Nanobody substitutions against an Actinomycetota 1-acyl-sn-glycerol-3-phosphate acyltransferase

The nanobody covers a patch of helices and neighboring loops on this acyltransferase, where acidic side chains lie among small and aliphatic ones. All structures and outcomes here are computed rather than measured, so every effect on binding is a prediction.

Target sequence: MMAGTRRQWLGREHLGRPGDGMVIAANHISWIDPILIAHFMNDTGRPPRFLAKDALFEAPVLGSIMSGADQIPVHRGSADAAQAVASAVEAVEAGEAVVVYPEGTLSRDPQMWPMSGKTGAARIALTADAPVIPLAHWGGHRIMRPYKKELRMFPPKPVAVIAGGPVDLADLRALDLTVPVLEEATTRIMDAITELEAELRNETPPPDRWDYRAERRVPVVRGLAAHEEMSRRASEEGPGASSESQS

Starting nanobody: QVQLQESGGGLVQAGSSLRLACAATGSIYSVRRMGWYRQAPGKQRGMVAIINIGGRIGYADSVKGRFTISRDNAKNTVYLQMNSLKPEDTATYYCHAIALIRLGGSLVIESYWGQGTQVTVSS

A model of the two together, with the target as the first chain:
């Protein structure tokens, strides 16, 4: 066990002070991530507030683990997701640090790079006008308890956690919460998380991002104008666009 | 269901002041953010000032020091005090709100726009 280098906990200064409401947006690569993040944050006096689904609470093993931290209840279905986002907004506005996994589940990327994110973290942060603090961790798959006699013979790489500076959303905060705005904000959040993970791994991330539904990496759309153009083009091409070639 | 009612626009000379007001009415659980946006002919709609329920405020650089936003949370009303008006401030001013509303027993986040009020500043 290497003293002073076993834990690489970086960027905790970005967690602010108690009462500074924020969204913590984290990568998700193992089932123990909530415990790791809670440890990282509790030592700073900022207890995390996790956004979790009801199904996770109902699993006997996973529900017990998640119940050990303050969590915002999540009801089933789309109405339940909307309620969870609303509850998270109120928690952030009350000065809490709400942890969100924008991927919505463990990464399915074969090399554990971040997947395309869902818009919940962006919606919470933009509604509450709160900063998004990206967080990455690496080494969770290496949290094995080595035998004491072999600890120095088999040191896994240390577990590392890094918090980054606030994601730059300033231009988007001035806009309506449209799909293009939420998607661009989410892309920036996932870019920031990916960059932090890449730093911890000392690796170049892939240029494309795993999409859970597509089950492959897909190109990343970047820029509000790109998101707006795709949305505007789809509106102009509705049923009438097809009929131009049919009429 | 939710309506934004704007008031206070008009024609004034450069250097004058105006005060805009906007009240959100309807079935609202809570209004989280309110603000003012403006659009001049041939330009995109842009943020002027926004204020969240906790009182955090953002201003466009072009209006800092001249405009002041405030809100009355009990009345779901936002105000824009516009001082030292310039011809460049001529635009249609739109009220905007992000609110939690109740739909079918669930809370949802929705945004709303007012109809707009004209502010014209003559030289």
């Amino acid at each position: 066990m290497m003293a002073g280098t076993r834990r690489q906990w970086l960027g905790r200064e970005h967690l602010g002070r108690p009462g500074d409401g924020m969204v913590i947006a984290a990568n998700h690569i193992s089932w123990i991530d909530p415990i790791l993040i809670a440890h990282f944050m509790n030592d700073t006096g900022r207890p995390p507030r996790f956004l979790a689904k009801d199904a996770l609470f109902e699993a006997p093993v996973l529900g017990s683990i998640m119940s050990g931290a303050d969590q915002i209840p999540v009801h089933r279905g789309s109405a339940d997701a909307a309620q969870a986002v609303a509850s998270a907004v109120e928690a952030v506005e009350a000065g809490e640090a709400v942890v969100v996994y924008p991927e919505g589940t463990l990464s399915r990327d074969p090399q554990m790079w971040p997947m395309s994110g869902k818009t919940g973290a962006a919606r919470i942060a933009l509604t509450a006008d709160a900063p998004v603090i990206p967080l990455a961790h690496w080494g969770g798959h290496r949290i094995m308890r080595p035998y004491k006699k072999e600890l120095r013979m088999f040191p896994p790489k240390p577990v590392a956690v890094i918090a980054g500076g606030p994601v730059d959303l300033a231009d988007l905060r001035a806009l309506d919460l449209t799909v293009p705005v939420l998607e661009e904000a989410t892309t920036r959040i996932m870019d920031a998380i990916t960059e932090l993970e890449a730093e911890l791994r000392n690796e170049t991330p892939p240029p494309d991002r795993w999409d859970y539904r597509a089950e492959r990496r897909v190109p990343v759309v970047r820029g509000l104008a790109a998101h707006e153009e795709m949305s505007r083009r789809a509106s102009e091409e509705g049923p009438g666009a097809s009929s131009e070639s049919q009429s | 269901q939710v309506q934004l009612q704007e008031s206070g626009g008009g024609l004034v000379q450069a250097g004058s002041s105006l005060r805009l007001a906007c009240a959100a009415t309807g079935s609202i659980y809570s209004v989280r953010r309110m603000g003012w946006y403006r659009q001049a002919p041939g330009k995109q709609r842009g943020m002027v000032a926004i204020i969240n329920i906790g009182g955090r405020i953002g201003y466009a650089d072009s209006v800092k020091g001249r405009f002041t936003i405030s809100r009355d949370n009990a009345k779901n009303t936002v105000y824009l005090q516009m001082n030292s008006l310039k011809p460049e401030d001529t635009a249609t001013y739109y009220c905007h709100a992000i609110a939690l509303i109740r739909l079918g027993g669930s809370l949802v986040i929705e945004s709303y726009w007012g109809q707009g009020t004209q502010v014209t500043v003559s030289s």

Numbering runs sequentially along each chain, without an antibody numbering scheme. At the start, nanobody CDR1 reaches the target's E90, E93 and loop backbone at R173 and L175. CDR2 lies near the target's D129, while CDR3 spans Q83, A86, T127, D176 and L177. Substitutions are always in the nanobody, and the residues they contact belong to the target.

1. The first mutant combines R32K in CDR1 with S106G and V108E in CDR3. R32 forms salt bridges with E90 and E93 and rests on T127; S106 grazes A79 and Q83, and V108 grazes A82. The mutant ranks far higher and becomes the running best. K32 keeps the salt bridges and the T127 contact while adding packing against E93. G106 and E108 make only glancing contacts, and framework Y37 stops packing on A174. Lysine may fit the acidic pair more snugly, though the gain belongs to the substitutions jointly.

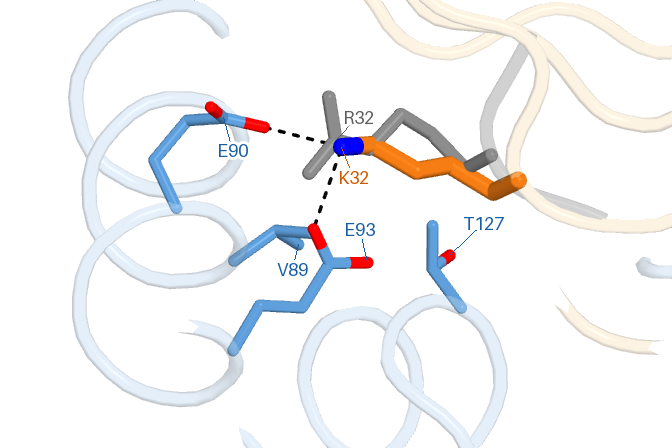
R32K beside target V89, E90, E93 and T127, with the old side chain gray, the new one orange and target residues blue. Here and below, any dashes link polar atoms that lie close in one sampled model; the discussion ignores those that don't recur across predictions.

2. Next come K32R, G58Y in CDR2 and E110Q in CDR3. K32 pairs with E90 and E93, whereas G58 and E110 have no lasting contact. Predicted binding is much weaker. R32 retains only the E93 salt bridge and T127 packing, Y58 hydrogen-bonds to D129, and Q110 stays free. Losing E90 may contribute, although arginine does reach it in the starting design.

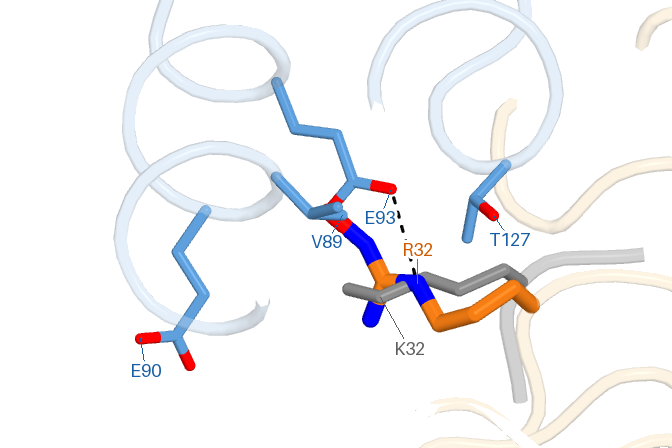
K32R with target V89, E90, E93 and T127.

3. L100K, L103F and L107R all alter CDR3. L100 lies against A86 and E90, L103 brushes Q83, and L107 brushes A82, Q83 and A86. This mutant ranks far lower, and its placement on the target is unreliable. Long, charged side chains may be poorly suited to this alanine-rich helix face, even with E90 nearby.

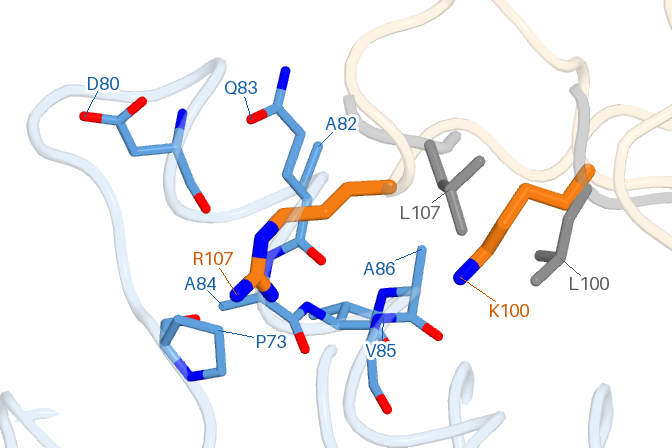
L100K and L107R, overlaid on the earlier design's pose, near target A82, Q83, V85 and A86.

4. R56Y in CDR2 accompanies L100I and S111D in CDR3. R56 forms a salt bridge with D129, close to the like-charged R173; L100 contacts A86 and E90; S111 hydrogen-bonds to D176. The ranking drops sharply, and no dependable complex emerges. Tyrosine cannot supply the charge pair, and aspartate at 111 would face another acid, so either could be responsible.

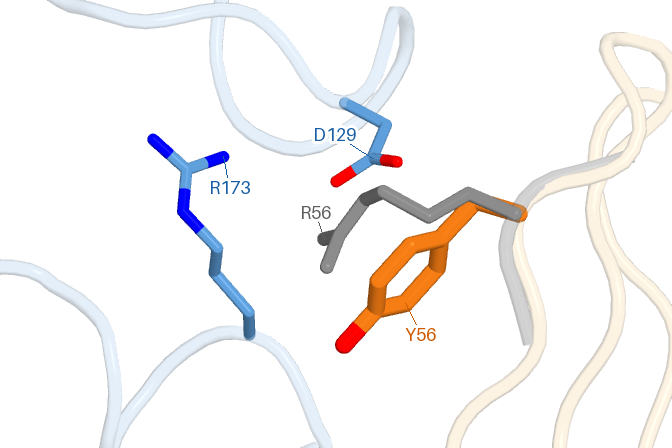
R56Y, superposed on the earlier design's pose, with target D129 and R173.

5. L103E, G106R and L107D replace CDR3 residues that only skim Q83 and, for L107, also A82 and A86. Predicted binding is far weaker. E103 and R106 make no sustained contact, while D107 settles against Q83 and A86, close to E90. Nanobody R102 gains a salt bridge with E90, but I109 loses its packing on R123. Repulsion between D107 and E90 is a plausible cost.

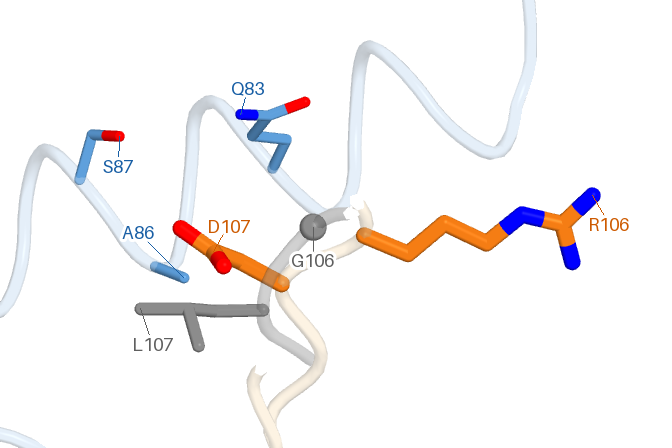
L107D and G106R near target Q83, A86 and S87.

6. I53S in CDR2 is paired with I109V in CDR3. I53 just reaches E93, and I109 rests on A86, R123 and T127. The mutant ranks higher, and both substitutions are carried forward. S53 hydrogen-bonds to E93, V109 keeps only T127, and K32 gains packing against V89. A hydroxyl probably suits the glutamate better than a hydrocarbon does, though the effect of shortening position 109 cannot be separated out.

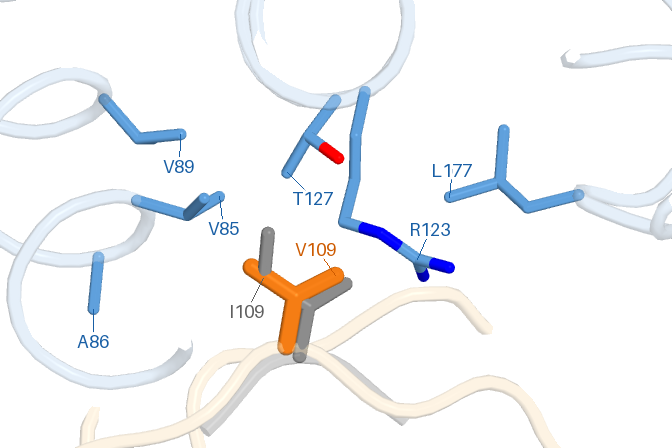
I109V among target V85, A86, V89, R123, T127 and L177.

7. G54K and G58L in CDR2 join E110G in CDR3. None of the original residues contacts the target consistently. Predicted binding is stronger, making this the running best. L58 now lies against A174, while K54 and G110 remain unengaged. Leucine plausibly adds hydrophobic cover over the alanine. Gaining a lysine and losing a glutamate may also help near this acidic surface.

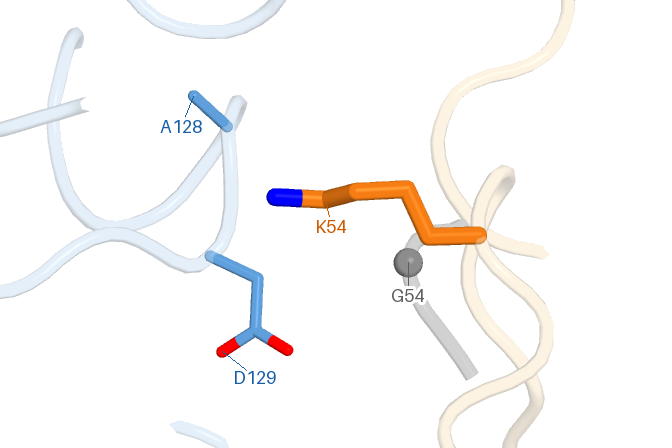
G54K near target A128 and D129.

8. E108Q and Y112W fall in CDR3, where E108 now rests on A82 and Y112 has no stable partner. The ranking is essentially unchanged, so the running best stays. Q108 keeps the A82 contact and W112 gains none. The negative charge at 108 appears dispensable.

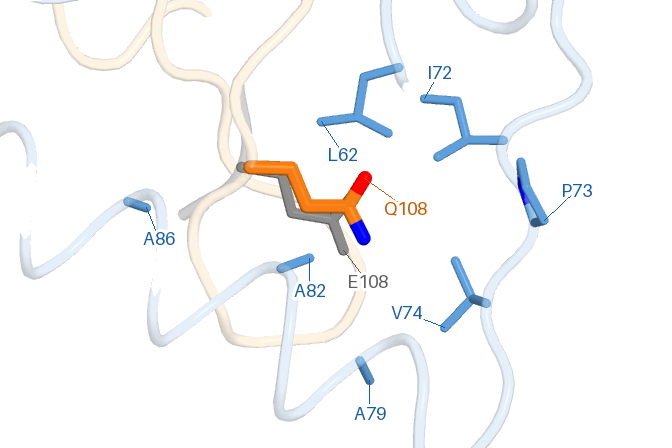
E108Q with target A79, A82, A86 and their neighbors.

9. This mutant carries N52Y in CDR2 with S111R and Y112P in CDR3. N52 hydrogen-bonds to D129 and S111 to D176; Y112 makes no regular contact. It ranks much lower, with an uncertain binding arrangement. Bulky side chains at 52 and 111 may crowd the aspartates, and proline could distort the base of CDR3.

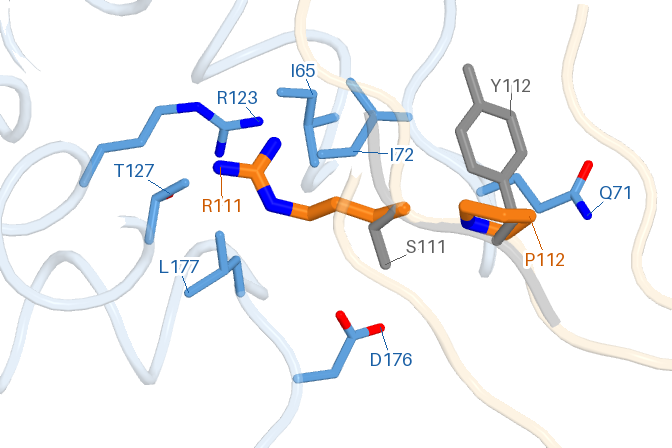
S111R and Y112P, placed on the earlier design's pose, near target R123, T127, D176 and L177.

10. K32N in CDR1 comes with I98Y and G110W in CDR3. K32 pairs with E90 and E93 and lies against V89 and T127. I98 contacts L177, while G110 is free. Predicted binding weakens greatly, and the complex cannot be modeled with confidence. Asparagine lacks the reach and charge of lysine, and the aromatic rings may add crowding.

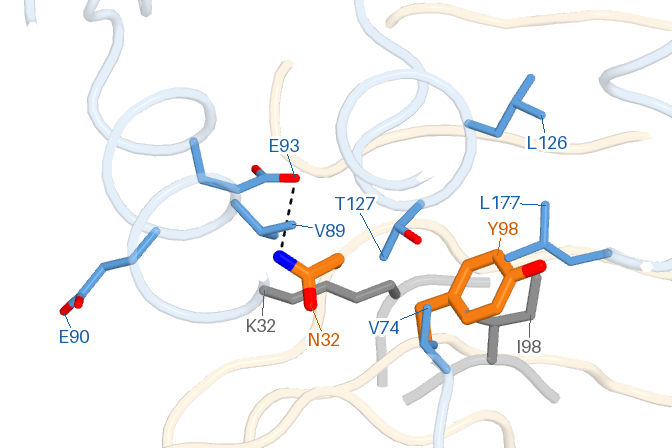
K32N and I98Y with target V89, E90, E93, T127 and L177.

11. G105Y, L107T and S111M change CDR3. G105 has no persistent contact, L107 lightly touches A82, Q83 and A86, and S111 bonds to D176. The mutant ranks far below the running best. Y105 grazes Q83, T107 keeps the same light contacts, and M111 leans on L177 instead of bonding to D176. The lost hydrogen bond is the most evident candidate for the decline.

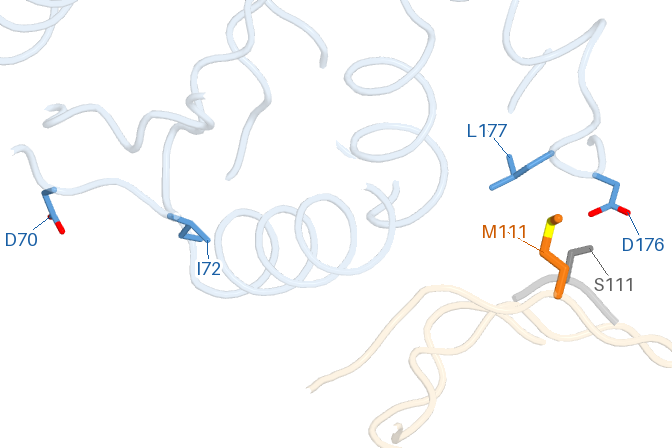
S111M near target D70, I72, D176 and L177.

12. N52K, L107H and S111T replace the asparagine bonded to D129, the leucine skimming A82, Q83 and A86, and the serine bonded to D176. Predicted binding is weaker. K52 forms a salt bridge with D129, H107 additionally brushes E90, and nanobody I50 gains packing on A174. Despite its hydroxyl, T111 contacts L177 and makes no bond to D176. That loss may outweigh the gains, suggesting that serine's small size matters too.

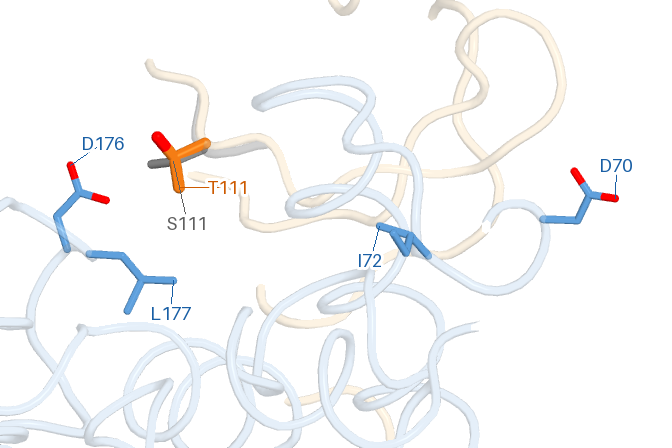
S111T near target D70, I72, D176 and L177.

13. R33E, L58V and I98L touch each CDR in turn. R33 hydrogen-bonds to the backbone of R173 and L175, L58 covers A174, and I98 meets L177. The mutant ranks much lower and has no well-defined position on the target. Glutamate cannot donate hydrogen bonds to backbone carbonyls and would bring negative charge toward D176. That seems the likeliest cause, though the aliphatic swaps are not tested alone.

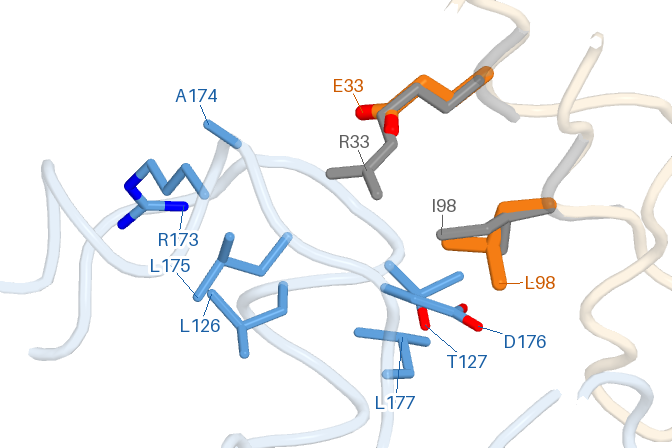
R33E and I98L, set on the earlier design's pose, beside target R173, A174, L175, D176 and L177.

14. N52L in CDR2 is combined with G105D and E108H in CDR3. N52 bonds to D129, G105 is unengaged, and E108 rests on A82. Predicted binding is about the same, and the substitutions are not kept. L52 packs against D129, D105 hydrogen-bonds to Q83, and H108 stays on A82. Nanobody I50 and S53 gain packing on A174 and A128 respectively, while R56 sits near the like-charged R173. Gains and losses may cancel, but the N52 hydrogen bond appears replaceable.

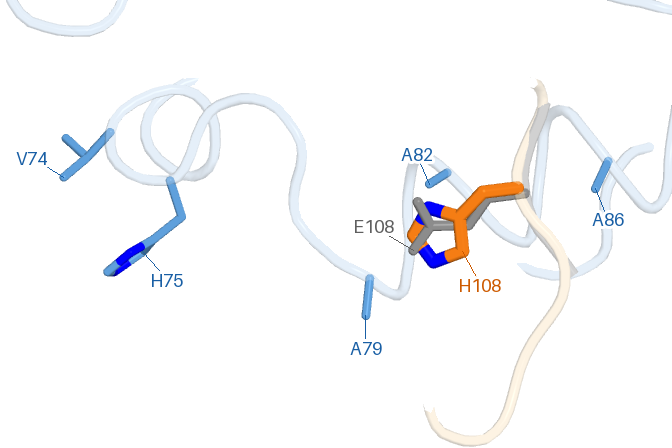
E108H with target V74, H75, A79, A82 and A86.

The best design overall is mutant 7, which carries R32K, I53S, G54K, G58L, S106G, V108E, I109V and E110G. It ranks far higher than the start, and its interface is modeled with confidence.

Final nanobody: QVQLQESGGGLVQAGSSLRLACAATGSIYSVKRMGWYRQAPGKQRGMVAIINSKGRILYADSVKGRFTISRDNAKNTVYLQMNSLKPEDTATYYCHAIALIRLGGGLEVGSYWGQGTQVTVSS

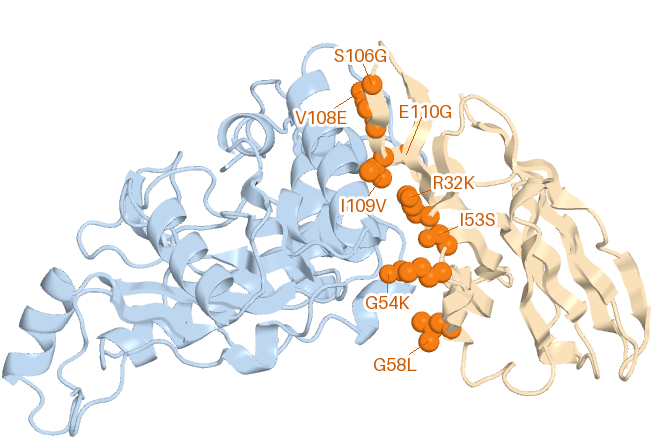
The whole final complex, with the target pale blue, the nanobody pale orange and side chains that differ from the start as orange spheres.

The predictions favor a nanobody that meets the target's acids with positive charges and hydrogen-bond donors. Nanobody K32 and S53 serve the E90 and E93 patch, R56 and N52 serve D129, and H96, S111 and W113 surround D176. R33 and framework Y37 hold the target backbone from R173 to L175. Between these polar anchors, the models favor moderate hydrophobic side chains: nanobody M47 and L58 on A174, I98 on L177, L100 on A86 and V89, and V109 on T127. Nanobody position 108 accepts glutamate, glutamine or histidine, and position 52 tolerates leucine in one combination.

The predictions disfavor removing the positive charge at nanobody positions 32, 33 or 56, placing an acid near the target's E90 or D176, and introducing large aromatics at 52 or 98. Every mutant that replaces S111 or L107 ranks lower, although L107 makes only light contact. Because substitutions always come in groups, these preferences remain inferences, and a new salt bridge or hydrogen bond does not by itself ensure stronger predicted binding.